# Mutations at the interface of a minibinder and a DUF6082 protein

The target is a DUF6082 family protein from *Streptomyces*.

Target sequence: MNISTSILLAGVTAAAVGAARIVQETRHQRQRNETVLAGHQIEWLSQVSANADLAEMWAPVGVEARAYQEYMTANRMFCQLSLRNRLGFVTERQLPFHASALMNVEACRRYWARFAAVREEEAIGDEVAEKFNAAMHIAFHAHDQTQSASASAAR

Starting binder sequence: MSEEEKEELEKLAKIYENQSFLDYKDLSKLARNGILSEEEIKEIFEEYLKELPEIKKKIKKMAK

Backbone model:
Amino acid sequence: MNISTSILLAGVTAAAVGAARIVQETRHQRQRNETVLAGHQIEWLSQVSANADLAEMWAPVGVEARAYQEYMTANRMFCQLSLRNRLGFVTERQLPFHASALMNVEACRRYWARFAAVREEEAIGDEVAEKFNAAMHIAFHAHDQTQSASASAAR
Amino acid sequence: MSEEEKEELEKLAKIYENQSFLDYKDLSKLARNGILSEEEIKEIFEEYLKELPEIKKKIKKMAK
């Protein structure tokens, strides 16, 4: 739309500006798609976690609706962090701090203990997800070792 | 039922228990590569929700 005649006629600068705009627009489209996709996932988890009828409907055998709501609340928290990490708002250097914060929440630890294997299987072939899961495992086990050391010291 | 069918149903049961939309029909891969519009992503999400009752029935069948 904006026809910057001086930019187009400059040759090198006009071509470079045009190419940069196309690359930026493609990156933004992929980011929007990732956000829309994760948004539907997070919205569904929010509905199940907030609606006891839905939790009762979908809870597996042997899992009470309330417990399932807690699982889906924790699942949502991991999905939100995973999206921020995938979009670059939480960098690889920042991720261990955020992972540790999630693992300080008991419901998140219970979720991870039950569902980590499923998330690992789902991550096969997705390097971003594989690295995310690795960071979660490190934080999970670090929390467990801290609890063991405190228990031993208290004895 | 065969051991192979039991293993497949167990995998499905774990995905169902986690309510994982992202792996449904390679949706995250297609969306990540820019192939799908926002409307198409929504339509596939709605299809996933419609399939959940049938998935639940298959899992209950396995429990017998």
């Amino acid at each position: 739309m904006n026809i910057s005649t001086s930019i187009l006629l400059a040759g090198v600068t006009a071509a470079a500006v045009g190419a940069a705009r196309i690359v930026q627009e493609t990156r933004h489209q992929r980011q929007r798609n990732e956000t829309v996709l994760a948004g539907h996932q997070i919205e569904w988890l929010s509905q199940v976690s907030a609606n006891a009828d839905l939790a009762e409907m979908w809870a597996p055998v042997g899992v009470e609706a309330r417990a399932y709501q807690e699982y889906m609340t924790a699942n949502r928290m991991f999905c939100q962090l995973s999206l921020r990490n995938r979009l670059g708002f939480v960098t690889e250097r920042q991720l261990p701090f955020h992972a540790s914060a999630l693992m300080n929440v008991e419901a998140c630890r219970r979720y991870w203990a039950r569902f980590a294997a499923v998330r690992e299987e789902e991550a096969i072939g997705d390097e971003v997800a594989e690295k995310f899961n690795a960071a979660m495992h490190i934080a999970f086990h670090a929390h467990d070792q801290t609890q063991s050391a405190s228990a031993s010291a208290a004895r | 039922m065969s051991e192979e069918e039991k293993e497949e149903l167990e995998k499905l049961a774990k995905i169902y228990e986690n309510q994982s939309f992202l792996d449904y029909k390679d949706l995250s891969k297609l969306a990540r590569n820019g192939i799908l519009s926002e409307e198409e992503i929504k339509e596939i999400f709605e299809e996933y929700l419609k399939e959940l009752p049938e998935i639940k029935k298959k899992i209950k069948k396995m429990a017998k």

All structures and outcomes described here are computational predictions, and none has been tested experimentally.

## Helices 1 and 3

Trial 1 combines Y16R, Q19Y and L49H in the binder and is predicted to be very harmful. In the starting design, Y16 rests against target W58 and hydrogen-bonds to its backbone, Q19 hydrogen-bonds to target Q41, W44 and Y68, and L49 touches target W44. The variant cannot be placed reliably, so the cause is unresolved. The starting design remains the parent sequence, on which new mutations are made.

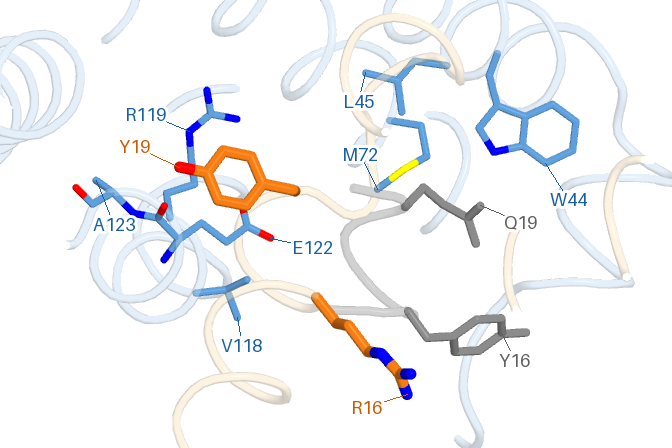
Q19Y and Y16R overlaid on the earlier pose, with old side chains gray, new ones orange and target residues, including W44, M72 and E122, blue. Each close-up shows one of several predicted models, with close polar atoms joined by dashes; the text goes by what most predictions agree on, which may be fewer bonds.

Trial 2, E38P, is expected to give a weaker binder. The glutamate lies against target V36, whereas the proline only grazes target N33. Proline also restricts the backbone, so it may alter how this end of helix 3 sits. The mutation is dropped.

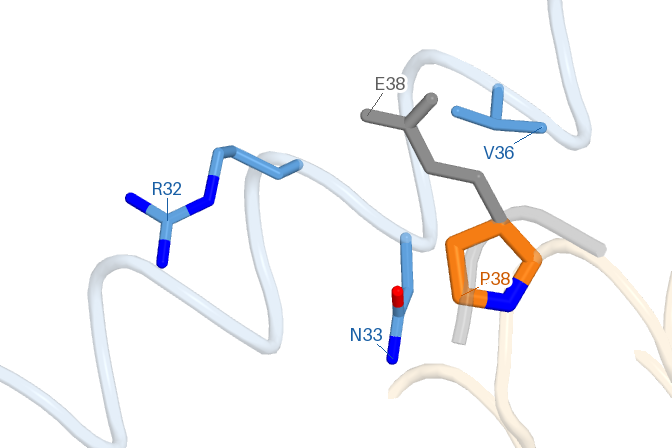
E38P beside target R32, N33 and V36.

Trial 3 introduces S20V, L36Y and P53M, which together are predicted to be helpful. Position 20 trades a hydrogen bond to target E122 for packing against target P60 and Y68 and a backbone hydrogen bond to Y68. M53 reaches target M57 as well as W58, while Y36 loses a backbone hydrogen bond to target N33 and makes only glancing contacts.

The pose also shifts: binder F21 now meets target P60 and V63, and binder N18 loses its hydrogen bonds to target N75. Better nonpolar packing may explain the gain, though no single mutation can be credited. This variant becomes the parent sequence.

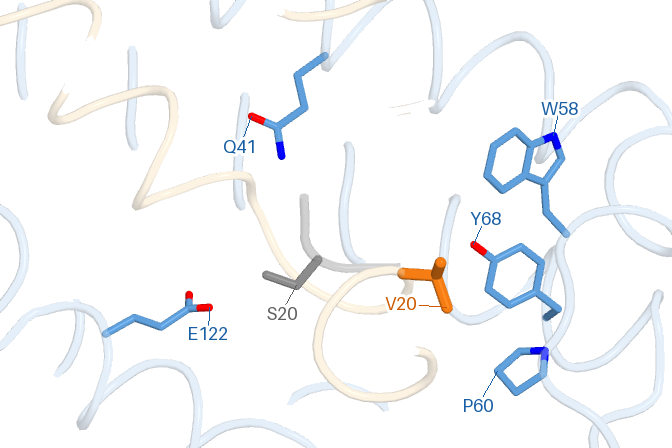
S20V with target Q41, W58, P60, Y68 and E122.

In trial 4, Q19E, Y48G and M53I yield what is expected to be a much weaker binder. Of the replaced residues, only M53 steadily touches the target, at M57 and W58, and the variant has no dependable pose. Glycine and the β-branched isoleucine could destabilize helix 3. The set is discarded.

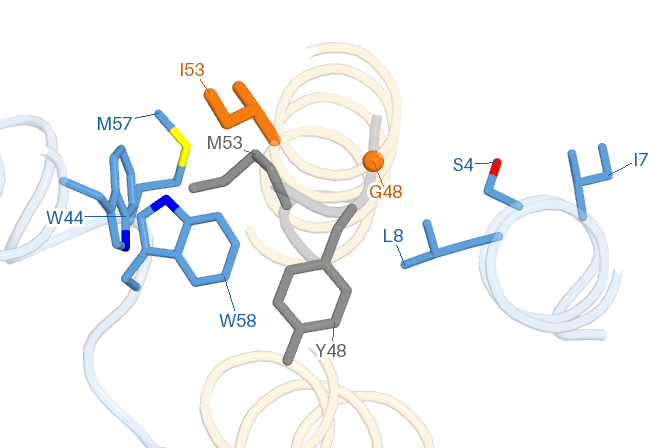
M53I and Y48G with target residues including W44, M57 and W58.

Trial 5 tests V20F, K25L and L49I, a combination predicted to do severe harm. In the parent sequence, V20 fits against target P60 and Y68, K25 forms a salt bridge with target D126, and L49 lies on target W44 and W58. Phenylalanine may be too large for the valine's site, but the variant's placement is too uncertain to tell. None is retained.

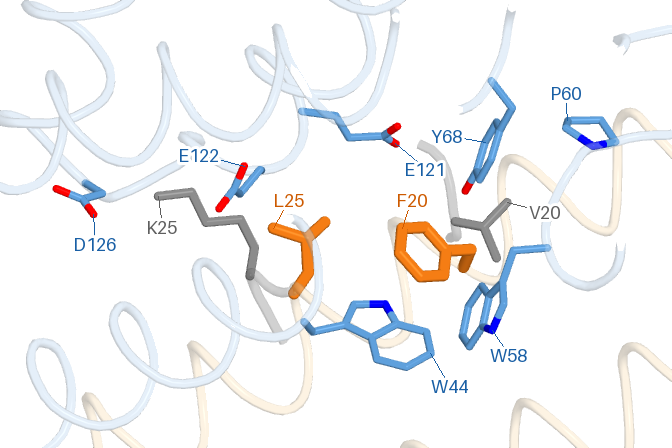
V20F and K25L with target residues including P60, Y68, E122 and D126.

## Helix 2 and the preceding loop

Trial 6 makes the single mutation S28V, which is predicted to be harmless. Serine only brushes target E34 and L37, and valine packs against both. The closer fit brings no clear advantage, so the parent sequence keeps S28.

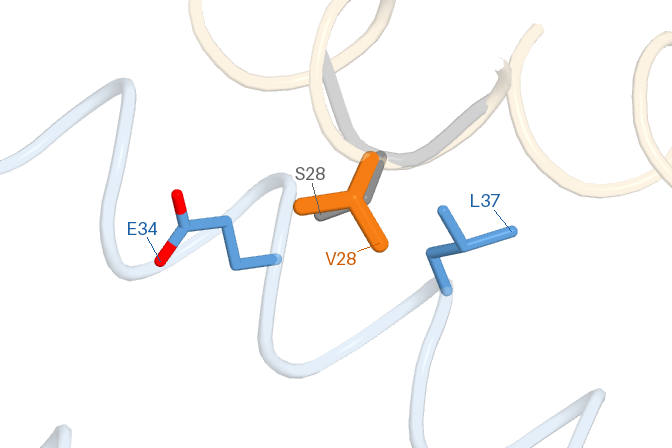
S28V beside target E34 and L37.

With D26I, L27Y and S28F, trial 7 is expected to produce a weaker binder. Y27 loses most of the leucine's contact with target L37, and neither I26 nor F28 settles on the target. The backbone hydrogen bond between binder A31 and target N33 also disappears. The aromatic rings may be too bulky for this face of helix 2, and the set is dropped.

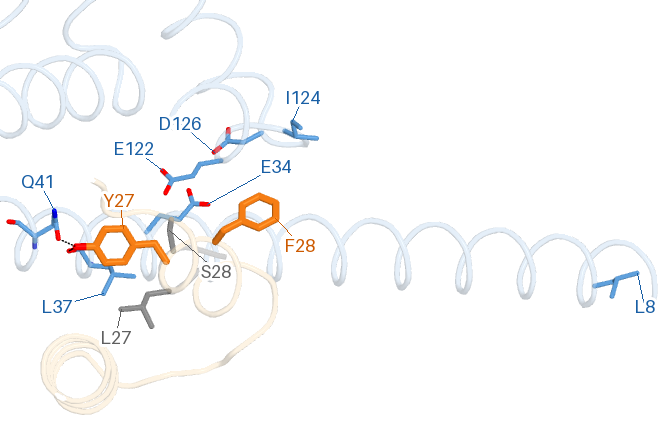
S28F and L27Y with target residues including E34, L37 and Q41.

Trial 8, Y24F, is predicted to be helpful. Either ring packs against target Q41 and W44, but with phenylalanine, backbone hydrogen bonds appear between binder L22 and target N75 and between binder D23 and target Q41. Removing the hydroxyl plausibly lets the loop seat better, outweighing some packing lost elsewhere. F24 joins the parent sequence.

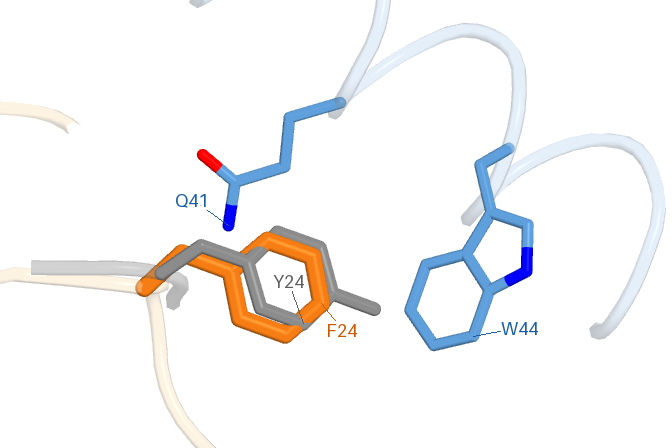
Y24F beside target Q41 and W44.

Trial 9 brings together E17Q, L30F and A31Q, and the predicted effect is harmful. F30 gains contact with target N33 and L37, but Q17 loosens against target P60, and Q31 loses the alanine's packing and backbone hydrogen bond at target N33. A small residue at position 31 may allow a closer approach. The parent sequence is unchanged.

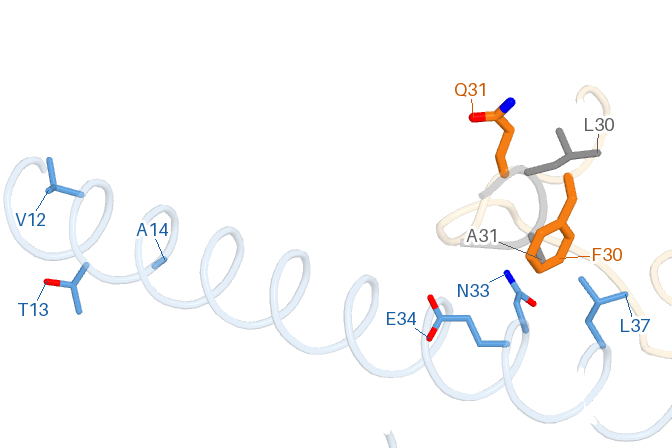
L30F and A31Q with target residues including N33, E34 and L37.

## The loop at positions 22–24 and the long helices

Trial 10 substitutes Y16W and is expected to give a far weaker binder. Tryptophan still packs against target W58 and P60, but it lacks the tyrosine's hydrogen bond to the W58 backbone. Since this is the only mutation, the result suggests that the hydroxyl is an important anchor, although the larger ring may also fit less well. Y16 stays.

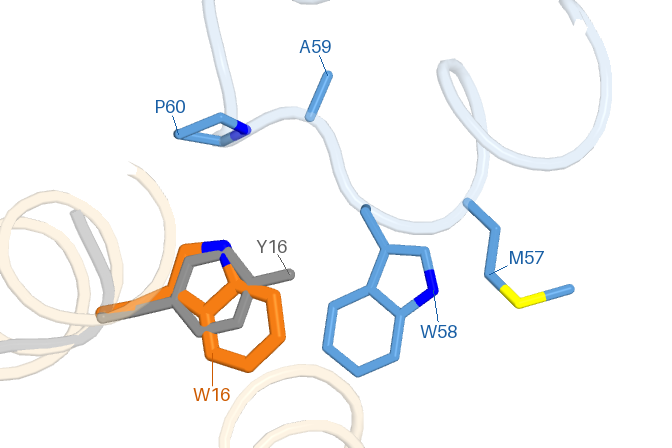
Y16W beside target M57, W58, A59 and P60.

In trial 11, E38I is predicted to be harmless. Isoleucine rests on target V36 as glutamate does, suggesting that this contact needs no charge. Elsewhere, binder K25 loses its salt bridge to target D126 at no evident net cost. The mutation is not carried forward.

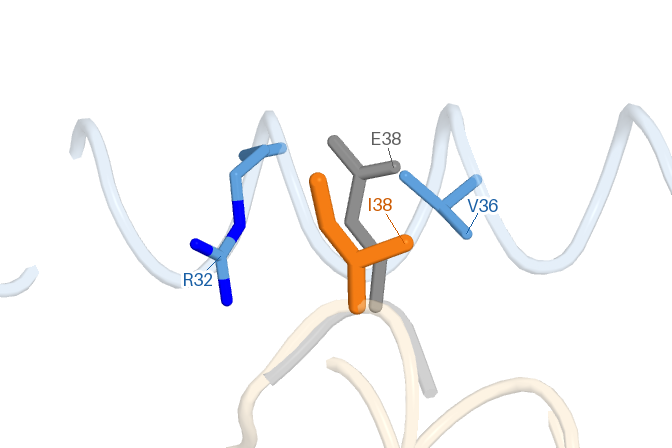
E38I beside target R32 and V36.

Trial 12 combines I15V, F24M and F45S, and a much weaker binder is expected. I15 has no stable target contact, but both phenylalanines lie against target Q41 and W44, and F45 also covers target L37 and H40. No reliable pose emerges for the variant, perhaps because losing both rings empties this shared patch. The set is rejected.

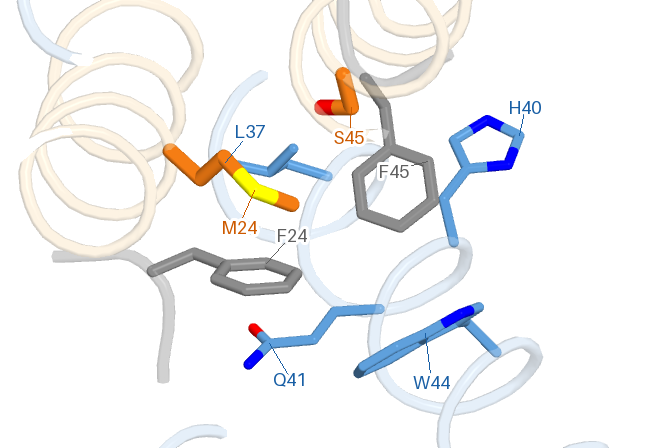
F45S and F24M overlaid on the earlier pose, with target L37, H40, Q41 and W44.

The mutations of trial 13, L22I, Y36L and M62K, are predicted to be strongly harmful. I22 touches target V118 and R119 but loses the leucine's contact with target F115 and its backbone hydrogen bond to target N75. Position 36 still only skims the target, and position 62 makes no lasting contact. Branching near the backbone may distort the loop, though L22I is not tested alone. None is kept.

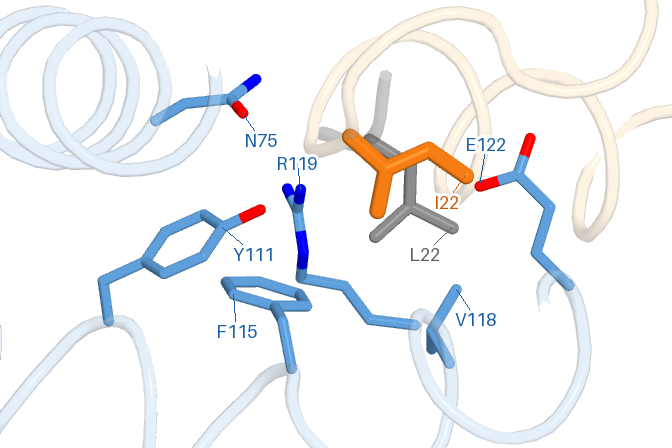
L22I with target residues including N75, F115, V118 and R119.

Trial 14, K58M, is expected to leave the binder neither stronger nor weaker. Lysine has no steady partner on the target, while methionine reaches target M1. Chain ends are often mobile, which may make this contact worth little. The parent sequence retains K58.

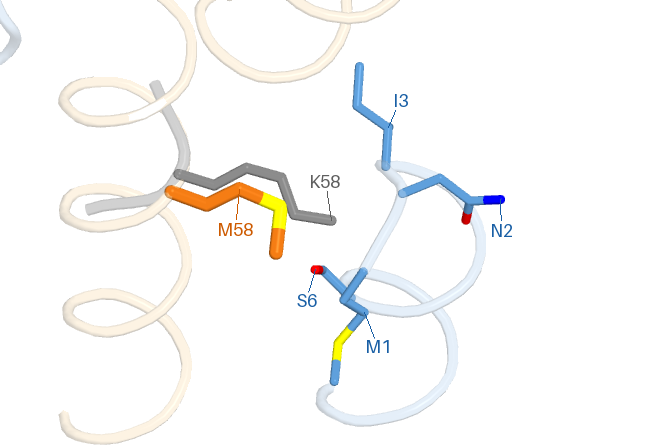
K58M near target M1, N2, I3 and S6.

Trial 15 introduces Q19A, D23T and S28V, and the result is expected to be a stronger binder. D23 forms a salt bridge with target R119 but sits near the like charge of target E122. T23 gives up the bridge, hydrogen-bonds to E122 and packs against it, keeping the backbone hydrogen bond to target Q41. V28 contacts target E34 and L37, and position 19 remains without a steady partner.

Because S28V alone made little difference earlier, relief of charge repulsion is a plausible explanation, though alanine may also stabilize helix 1. All three mutations enter the parent sequence.

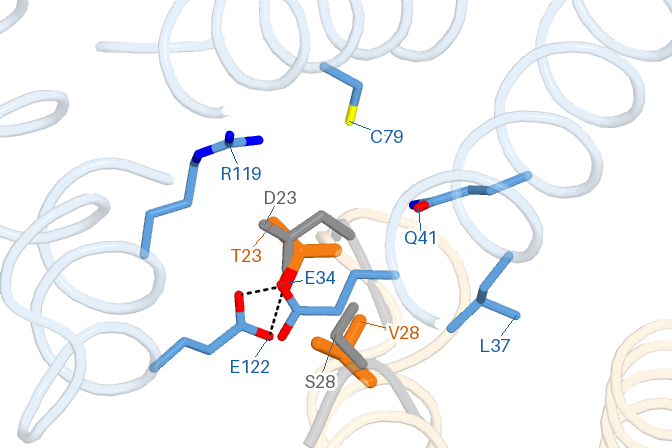
D23T and S28V with target residues including E34, L37, R119 and E122.

Trial 16 tests F21V, L22Y and K56R, which are predicted to be harmful as a group. F21 nestles among target P60, V63, Y68, Y71, M72 and F115, of which valine reaches only F115. Y22 loses packing against target F115 and V118, and binder T23 loses its hydrogen bond to target E122. R56 adds contact with target M57 and W58. Underfilling the aromatic pocket is a likely contributor, and the set is dropped.

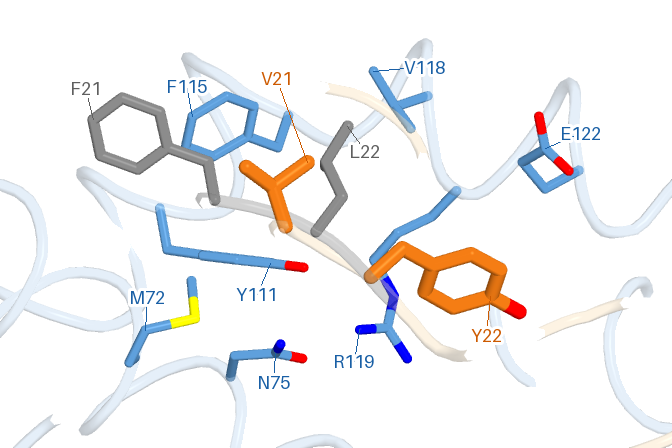
F21V and L22Y with target residues including M72, N75, F115 and E122.

In trial 17, L22G, E38D and K56H are predicted to be harmless overall. G22 loses the leucine's packing but preserves the backbone hydrogen bond to target N75. D38 exchanges contact with target V36 for a salt bridge to target R32. H56 keeps hydrogen bonds to the backbone of target M57 and A59, loses that to E56, and packs against target W58 and P60.

The backbone at position 22 may therefore matter more than the side chain, although gains elsewhere could mask a loss. The parent sequence stays as it is.

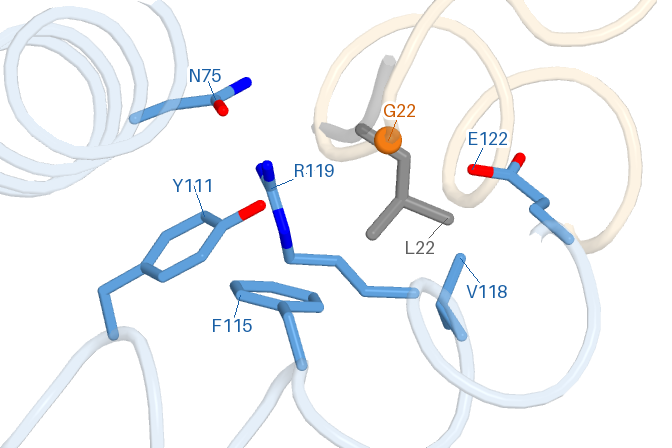
L22G with target residues including N75, F115, V118 and E122.

Trial 18 applies V20I, F24Y and M53P, and the predicted harm is large. The mutations enlarge the side chain facing target P60 and Y68, restore the hydroxyl whose removal helped near target Q41 and W44, and replace the methionine lying on target M57 and W58. The variant cannot be positioned with confidence, so their separate effects are unknown. All are discarded.

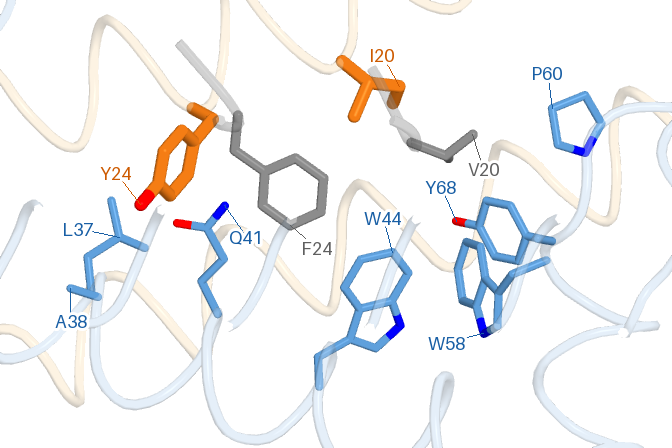
V20I and F24Y overlaid on the earlier pose, with target residues including Q41, W44, P60 and Y68.

Trial 19, F45L, is expected to make the binder weaker. Phenylalanine spans target L37, H40, Q41 and W44, whereas leucine contacts only H40. Nonpolar character alone seems insufficient here without the breadth of the ring. F45 is retained.

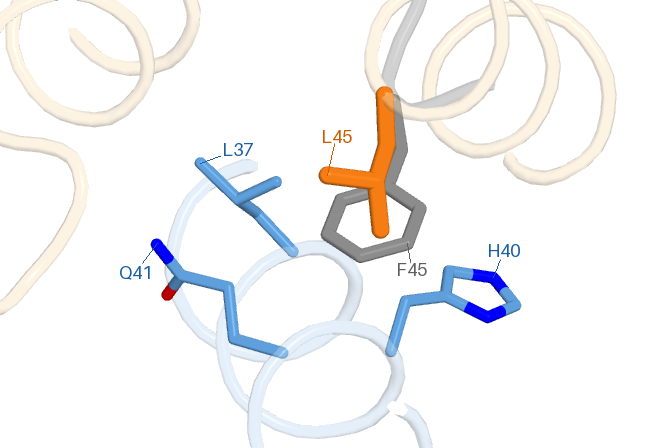
F45L with the earlier binder overlaid on the new pose, beside target L37, H40 and Q41.

## The interface as a whole

The best design is the variant from trial 15, which carries Q19A, S20V, D23T, Y24F, S28V, L36Y and P53M. Its interface is modelled with confidence, and it is expected to be a much stronger binder than the starting design.

Final binder sequence: MSEEEKEELEKLAKIYENAVFLTFKDLVKLARNGIYSEEEIKEIFEEYLKELMEIKKKIKKMAK

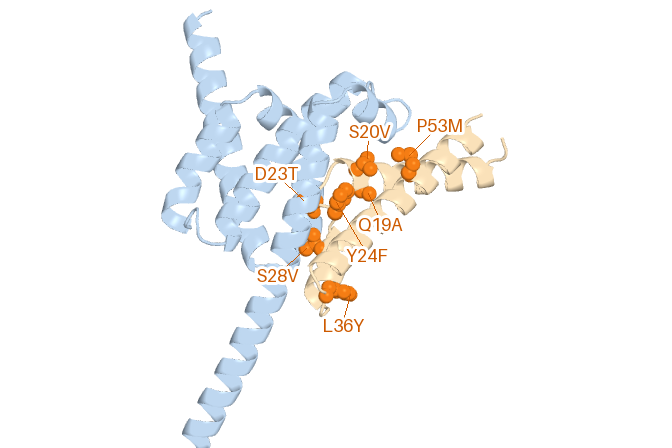
The final complex, with the target pale blue, the binder pale orange and side chains that differ from the start shown as orange spheres.

On binder helix 1, the predictions favor tyrosine at position 16, where it hydrogen-bonds to the backbone of target W58. Results from combined mutations also point to a compact nonpolar residue at 20, against target P60 and Y68, and phenylalanine at 21, in the pocket lined by target Y68, Y71, M72 and F115. In the loop, they favor a backbone that can hydrogen-bond to target N75 and Q41, and probably a neutral hydrogen-bond donor such as threonine at 23, beside target E122. At 24, phenylalanine is predicted to suit target Q41 and W44 better than tyrosine.

On helix 3, the favored arrangement has phenylalanine at 45 spanning target L37 to W44, with binder L49 and M53 extending the nonpolar surface to target W58, and binder K56 hydrogen-bonding to the nearby target backbone. Binder positions 38 and 58 appear not to need their charges.

The predictions argue directly against tryptophan at binder position 16, proline at 38 and leucine at 45. Less certainly, because the mutations come in groups, they disfavor side chains larger than valine at 20, a small residue at 21, isoleucine at 22, bulky residues on the contact face of helix 2 and glycine within helix 3.